Scientist: How does the starting design, a 77-residue minibinder, sit on precorrin-2 dehydrogenase from Pseudomonadota?

Target, possibly a single domain: MDHLPIFCQLRDRDCLIVGGGDVAERKARLLLEAGARLTVNALTFIPQFTVWANEGMLTLVEGPFDETLLDSCWLAIAGRSQPLTTIPSGDRSH

Starting binder: SDRIRLRAEFSDDPDGRPQVTVTVRHDGRTREVIVPADGMRTLIVGRTLLVFIYENDQADDDPNGWFLIAMRFELPQ

Here is the predicted structure of the unmutated complex.
Amino acid sequence: MDHLPIFCQLRDRDCLIVGGGDVAERKARLLLEAGARLTVNALTFIPQFTVWANEGMLTLVEGPFDETLLDSCWLAIAGRSQPLTTIPSGDRSH
Amino acid sequence: SDRIRLRAEFSDDPDGRPQVTVTVRHDGRTREVIVPADGMRTLIVGRTLLVFIYENDQADDDPNGWFLIAMRFELPQ
């Protein structure tokens, strides 16, 4: 069995995405469709994120990973990437 | 009142399969959990249950399809 399906109620739940690239966009789209209150933290964002933010659909936090954002969320997602700081899932700058 | 701090390092296991090492810091203690590809791991930290899931949302395990999900649940007292 390659997968364990998880069914979660996401409506109005606080969620965090760390990363601003293609993986983050795919996850953000799913979370927004589920009605989550979404914050996305990244050093840079591909254009779709700016569109969503301008429409009031989600909140962007530009900068390195801000671990304090975890305090208010119960679900966080981070994408695997090349060894860059663009998607620093739980990462801390030294 | 000390927050839970997370760090994730994405790598491959010795057999070349993707994995993620999650480092969890809380209350001055450090815990480490290795989540294998398509796997799930849990960790109890204080009164919090942490659930980590590492999976791929793309065909043929595209290298750009891997992502980590972290969830937290408050345990009853």

Colleague: Every structure and effect here comes from prediction, with nothing measured. The binder's sixth strand pairs with the target, making backbone hydrogen bonds to target Trp74, Ala76, Ala78 and Arg80. Its first strand lays Leu6 against target Leu70 and Phe10 against target Gly79 and Arg80, while binder Arg3 and Arg5 reach the acidic target residues Asp71 and Glu67. From a loop, binder Asp57 forms salt bridges with the target's helical Arg26 and Lys27.

Scientist: The first trial changes the binder's aspartate 38 to glycine and glutamine 58 to glutamate. What happens?

Colleague: The predicted effect is neutral, so the start remains the parent sequence, the best so far. Glu58 turns a loop contact with target Arg26 into a salt bridge, while Gly38 gives up a faint touch on target Asp2 and His3. Pairing charges brings no net gain here.

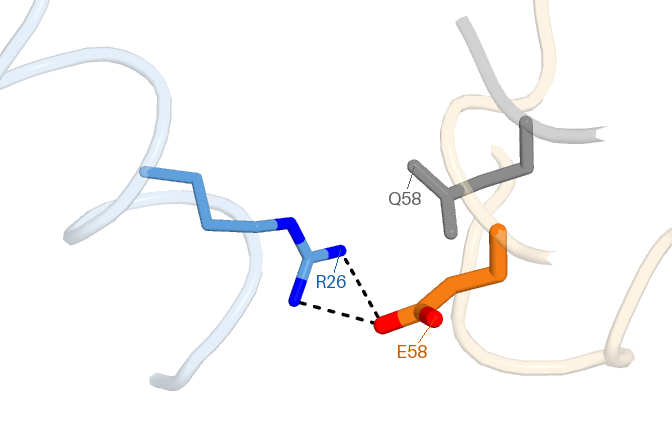
Glutamine 58 to glutamate beside target Arg26, with the old side chain gray, the new one orange and target residues blue. Dashes in these pictures mark polar contacts in a single prediction; a bond that most other predictions lack is treated as absent in the text.

Scientist: What about aspartate 38 to arginine with isoleucine 53 to leucine?

Colleague: This is expected to be a stronger binder, and it becomes the parent sequence. The pose shifts, but Arg38, in the fourth strand, only grazes target Met1, and Leu53, in the fifth, brushes target Ile6 as isoleucine does. Such light contacts don't explain the gain.

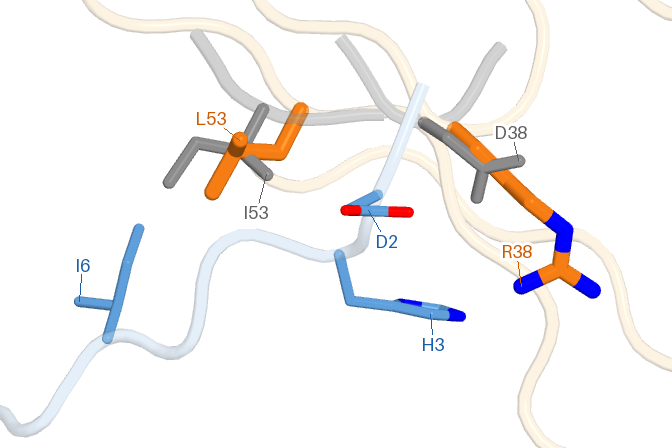
Aspartate 38 to arginine and isoleucine 53 to leucine, with target Asp2, His3 and Ile6.

Scientist: And leucine 53 to proline with phenylalanine 67 to leucine?

Colleague: The predicted effect is strongly negative. Leu67 keeps phenylalanine's contacts with target Lys27 and Ile77 and adds Val23, while Pro53 loses target Ile6. Proline lacks the amide hydrogen needed for strand pairing, so it may disturb the binder's sheet, though losing the aromatic ring could also matter.

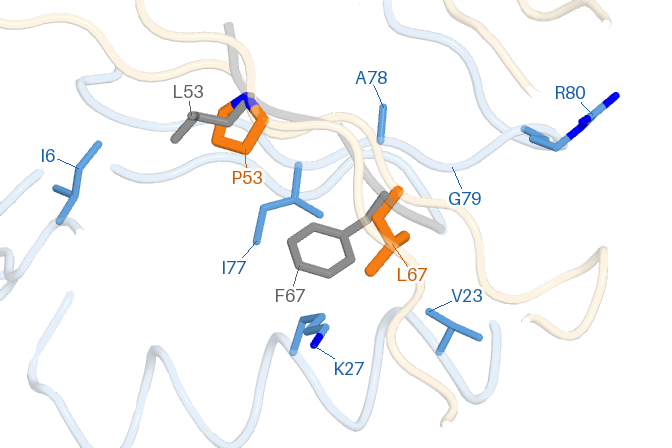
Leucine 53 to proline and phenylalanine 67 to leucine, with target Ile6, Val23, Lys27 and Ile77.

Scientist: Suppose glutamate 9 goes to arginine and phenylalanine 67 to tyrosine.

Colleague: Predicted binding is about the same, and neither is kept. Position 9 has no lasting target contact with either charge. Tyr67 preserves the ring against target Lys27 and Ile77 and also reaches Val23, so the site appears to accommodate a hydroxyl.

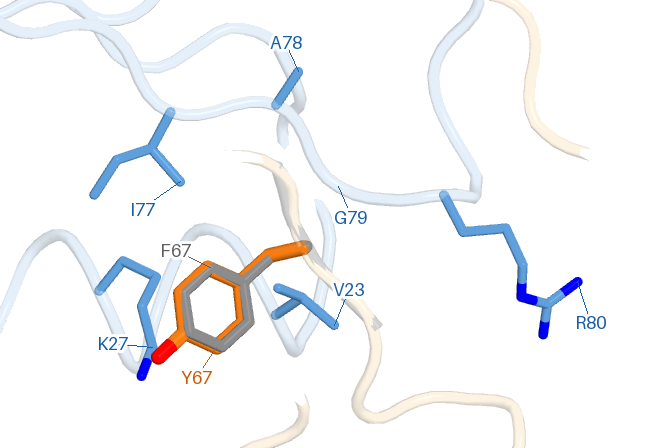
Phenylalanine 67 to tyrosine, with target Val23, Lys27 and Ile77.

Scientist: How about glutamate 55 to alanine and isoleucine 69 to tyrosine?

Colleague: That is expected to be a weaker binder. Tyr69, on the pairing strand, trades target Leu75 for Ile77 and a hydrogen bond to Lys27, and Ala55 loses a light touch on target His3. Meanwhile binder Asp57 and Gln58 let go of target Arg26, which may outweigh the new bond.

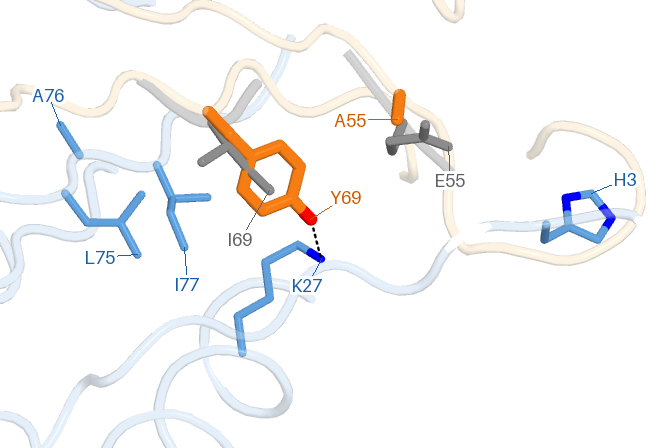
Glutamate 55 to alanine and isoleucine 69 to tyrosine, with target His3, Lys27, Leu75 and Ile77.

Scientist: What comes of aspartate 57 to phenylalanine with proline 63 to valine?

Colleague: A much weaker binder is expected, and its placement is uncertain. Phenylalanine cannot replace the aspartate's salt bridges to target Arg26 and Lys27. Pro63 only skims target Arg80, but replacing it could loosen the binder's loop.

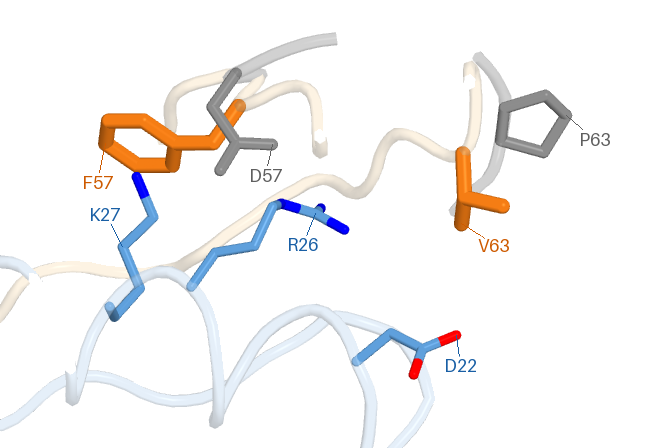
Aspartate 57 to phenylalanine and proline 63 to valine, laid onto the earlier pose, with target Asp22, Arg26 and Lys27.

Scientist: Next is arginine 3 to proline with phenylalanine 67 to tyrosine.

Colleague: The predicted effect is positive, and both enter the parent sequence. Pro3, in a loop, gives up the salt bridge to target Asp71. The pose shifts, binder Arg5 takes over that bridge, and binder Arg25 pairs with target Glu67. Tyr67 again adds target Val23. Its earlier neutral showing hints that proline matters, but neither substitution appears alone.

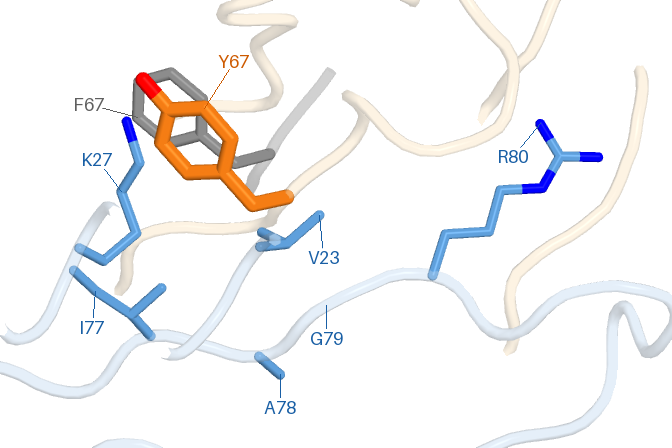
Phenylalanine 67 to tyrosine among target Val23, Lys27 and Ile77.

Scientist: Then glutamate 9 to arginine with asparagine 64 to aspartate?

Colleague: No real change is predicted, so the parent sequence stands. Arg9 again finds no stable partner. In the loop, Asp64 loses asparagine's backbone-mediated hydrogen bond to target Arg26 and only skims it and Val23, suggesting that bond is dispensable.

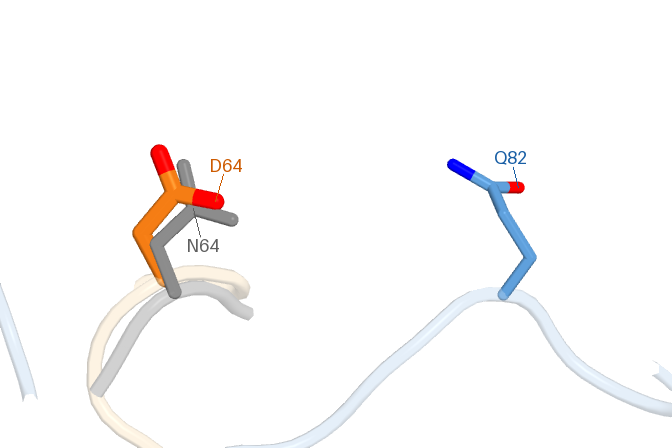
Asparagine 64 to aspartate, with target Gln82.

Scientist: What do glycine 39 to serine and tyrosine 54 to leucine do?

Colleague: Their predicted effect is neutral, and they are left behind. These strand positions lose marginal contacts with target His3 and Arg80, respectively, and binder Trp66 stops resting against Arg80. Those contacts seem to contribute little.

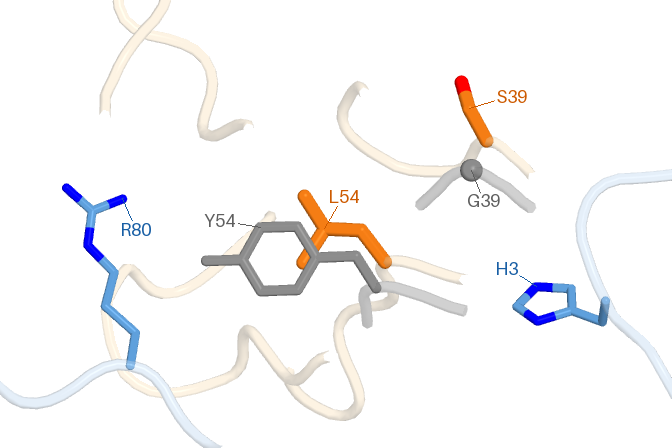
Glycine 39 to serine and tyrosine 54 to leucine, with target His3 and Arg80.

Scientist: And arginine 7 to glutamate with phenylalanine 10 to tyrosine?

Colleague: Expected binding stays about level, so the parent sequence is retained. Glu7 loses target Arg92. Tyr10 holds only target Arg80, whereas phenylalanine also covers Ala78, Gly79 and Pro88. Binder Asp12 and Trp66 lose their polar bonds to Arg80 too. The contacts don't explain why this costs so little.

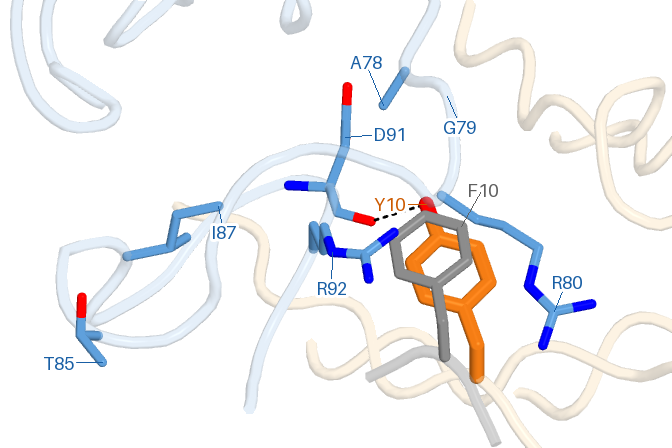
Phenylalanine 10 to tyrosine, with target Ala78, Gly79 and Arg80.

Scientist: What if leucine 6 becomes lysine and glutamate 9 becomes glutamine?

Colleague: The predicted effect is sharply negative, with no dependable binding arrangement. Leu6 in the parent sequence makes a hydrophobic contact with target Leu70, a poor setting for a charge. Since position 9 tolerates arginine, lysine is the likelier cause.

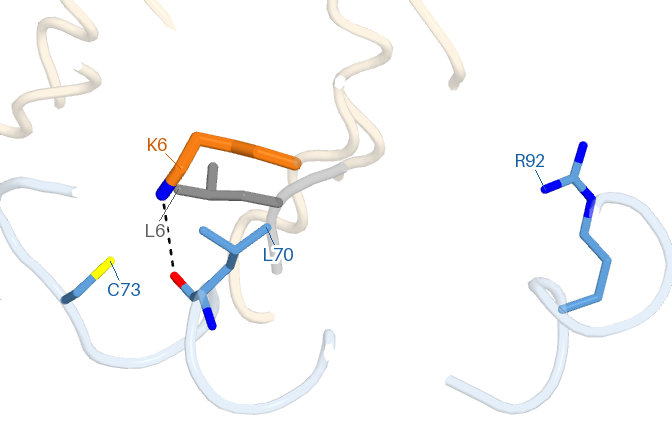
Leucine 6 to lysine, with target Leu70, Cys73 and Arg92.

Scientist: How does arginine 5 to glutamine fare alongside phenylalanine 10 to isoleucine?

Colleague: It is expected to be a far weaker binder, and the prediction cannot place it reliably. Glutamine lacks the charge that pairs Arg5 with target Asp71, and isoleucine lacks the flat ring that covers target Ala78 through Arg80. Either loss could be responsible.

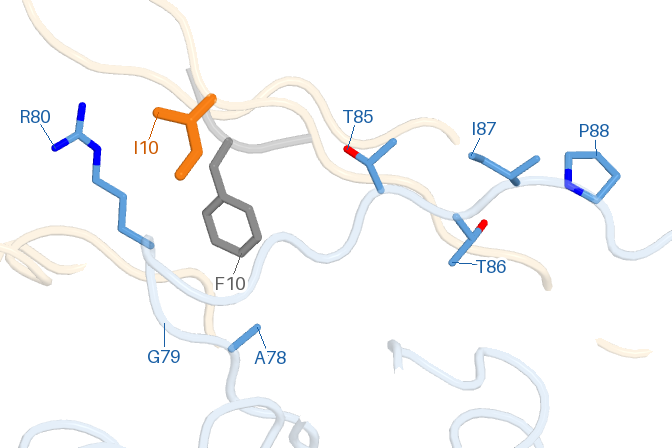
Phenylalanine 10 to isoleucine, with target Ala78, Gly79, Arg80 and Pro88.

Scientist: Take glutamate 9 to arginine with proline 14 to alanine.

Colleague: The prediction is essentially unchanged, and neither carries forward. Both positions lack persistent target contacts before and after. Binder Arg72 drops its hydrogen bond to the backbone of target Leu70, at no evident cost.

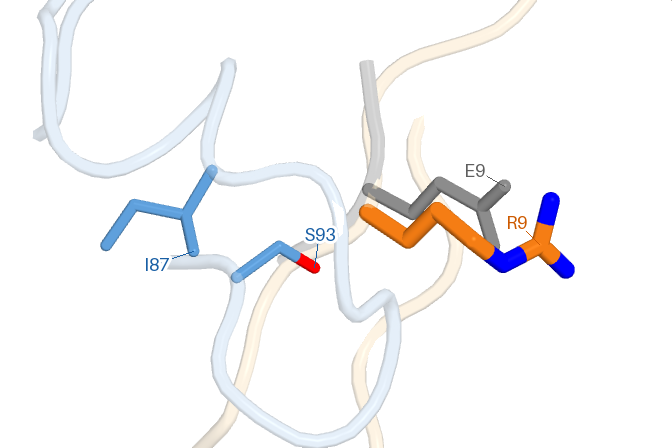
Glutamate 9 to arginine, with target Ile87 and Ser93.

Scientist: What about arginine 5 to aspartate with phenylalanine 10 to tyrosine?

Colleague: Here the predicted effect is heavily negative, and no trustworthy pose emerges. Tyr10 is tolerated in an earlier pairing, which points toward Asp5. It would put a negative charge where arginine meets target Glu67 and Asp71, plausibly turning attraction into repulsion.

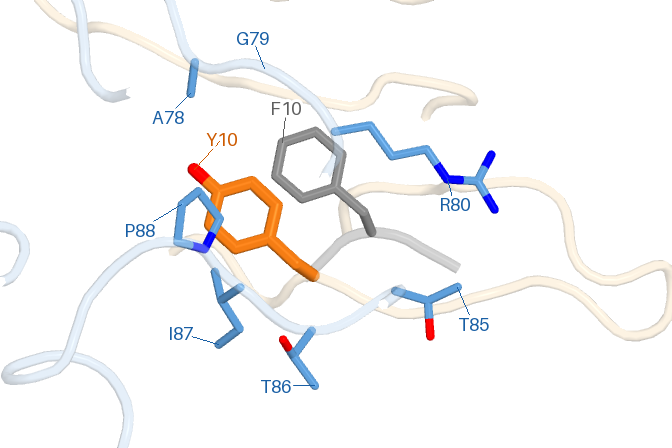
Phenylalanine 10 to tyrosine, laid onto the earlier pose, with target Ala78, Gly79, Arg80 and Pro88.

Scientist: And arginine 7 to aspartate with glycine 65 to glutamine?

Colleague: Expect a much weaker binder, with its position unresolved. Arg7 normally lies against target Arg92, and Gly65 skims target Val23 and Arg26. Glutamate is tolerated at 7, so charge alone seems an unlikely cause. Aspartate may suit the strand less well, or the loop may need glycine's small size and flexibility.

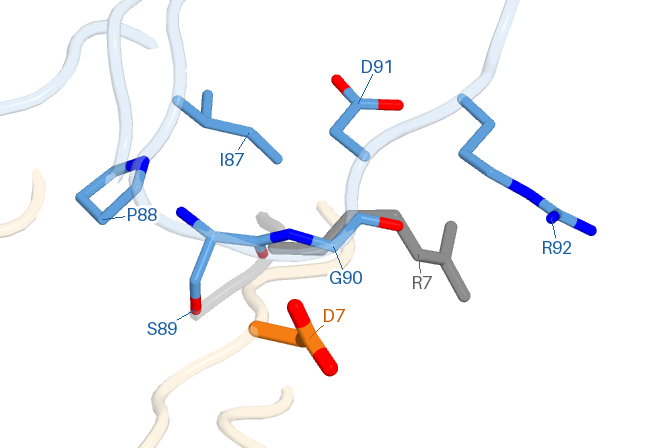
Arginine 7 to aspartate, with target Gly90, Asp91 and Arg92.

Scientist: Now leucine 6 to glutamate with leucine 68 to proline?

Colleague: The predicted effect is very negative, leaving no settled complex. Glu6 would bring a charge to target Leu70, and proline could disrupt the backbone pairing between Leu68 and target Ala78. Both are plausible causes.

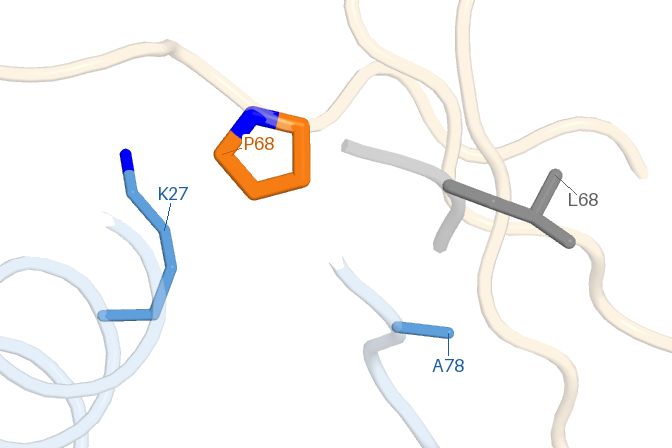
Leucine 68 to proline, laid onto the earlier pose, with target Lys27 and Ala78.

Scientist: What follows from alanine 8 to valine and aspartate 57 to tyrosine?

Colleague: A weaker binder is expected. The pose shifts, and Val8 exchanges a faint contact with target Arg92 for Phe65 and a backbone-mediated hydrogen bond to Glu67. Tyr57 lies against target Val23 and Lys27 and makes a similar bond to Arg26. But the Asp57 salt bridges disappear, as does binder Arg25's bridge to target Glu67, and the new contacts apparently don't compensate.

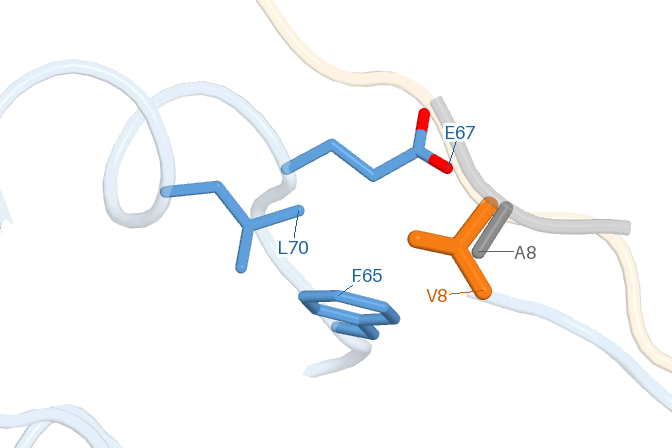
Alanine 8 to valine, with the old binder laid onto the new pose, beside target Phe65, Glu67 and Leu70.

Scientist: And arginine 5 to serine with alanine 70 to tryptophan?

Colleague: The predicted effect is negative, and large. Ser5 hydrogen-bonds to target Glu67 but loses the salt bridge to Asp71, and binder Arg25 releases Glu67. Trp70 keeps its backbone pairing with target Ala76 and adds side-chain contact there and with Leu70. Lost charge pairing or crowding could be responsible.

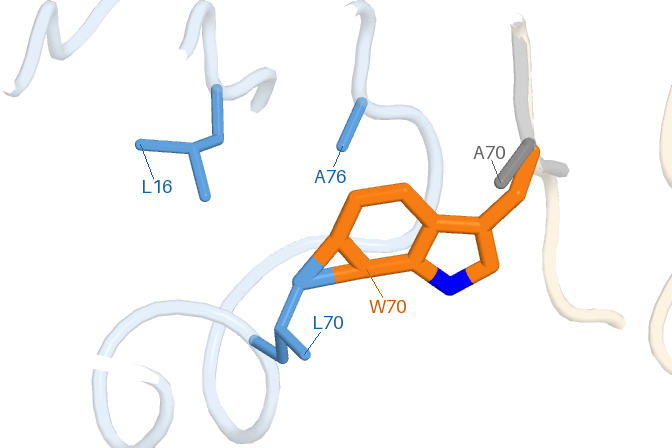
Alanine 70 to tryptophan, with target Leu16, Leu70 and Ala76.

Scientist: What about arginine 38 to lysine with leucine 68 to arginine?

Colleague: This is expected to be a far weaker binder, with no reliable placement. Arg38 has a backbone-mediated hydrogen bond to target His3, and lysine at least preserves its charge. Arg68 seems more disruptive, bringing a long, charged side chain to the pairing with target Ala78, though the two aren't separated.

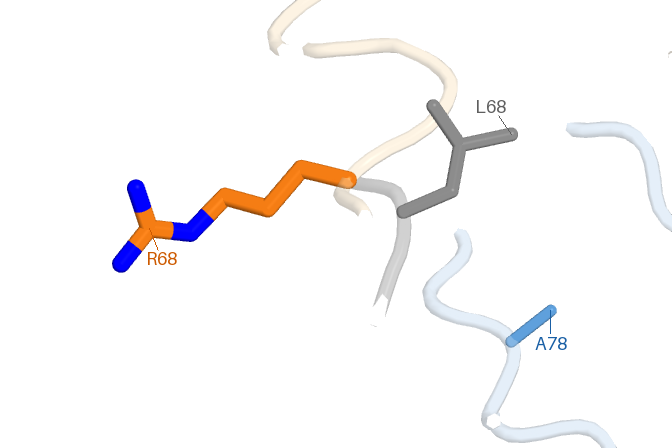
Leucine 68 to arginine, with target Ala78.

Scientist: Which design comes out best overall?

Colleague: The one combining arginine 3 to proline, aspartate 38 to arginine, isoleucine 53 to leucine and phenylalanine 67 to tyrosine. It is expected to be a stronger binder than the start, and its interface is confidently predicted.

Final binder: SDPIRLRAEFSDDPDGRPQVTVTVRHDGRTREVIVPARGMRTLIVGRTLLVFLYENDQADDDPNGWYLIAMRFELPQ

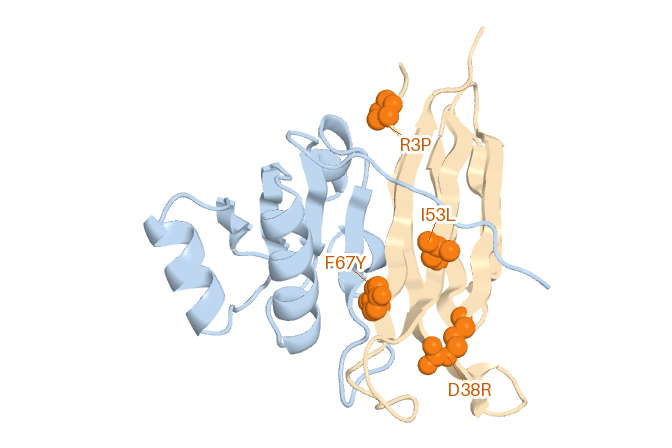
The final complex, with the target pale blue, the binder pale orange and side chains that differ from the start as orange spheres.

Scientist: So what does this target want from a binder?

Colleague: The predictions favor an intact strand, binder residues 66 to 72, paired along target Trp74 to Arg80, with an aromatic ring at 67 and the original Ile69, Leu68 and small Ala70. On the first strand, they favor hydrophobic Leu6 against target Leu70 and an aromatic residue at 10 beside target Arg80. Complementary charges flank this pairing: binder Arg5 and Arg25 for target Asp71 and Glu67, and binder Asp57 for target Arg26 and Lys27.

Binder positions 9, 14, 39, 54 and 64 look more forgiving. Because substitutions come in pairs, individual causes remain inferences, but the predictions argue against proline within strands, charge at 6 or 68, bulky rings at 69 or 70, and giving up the salt bridges at 5 or 57.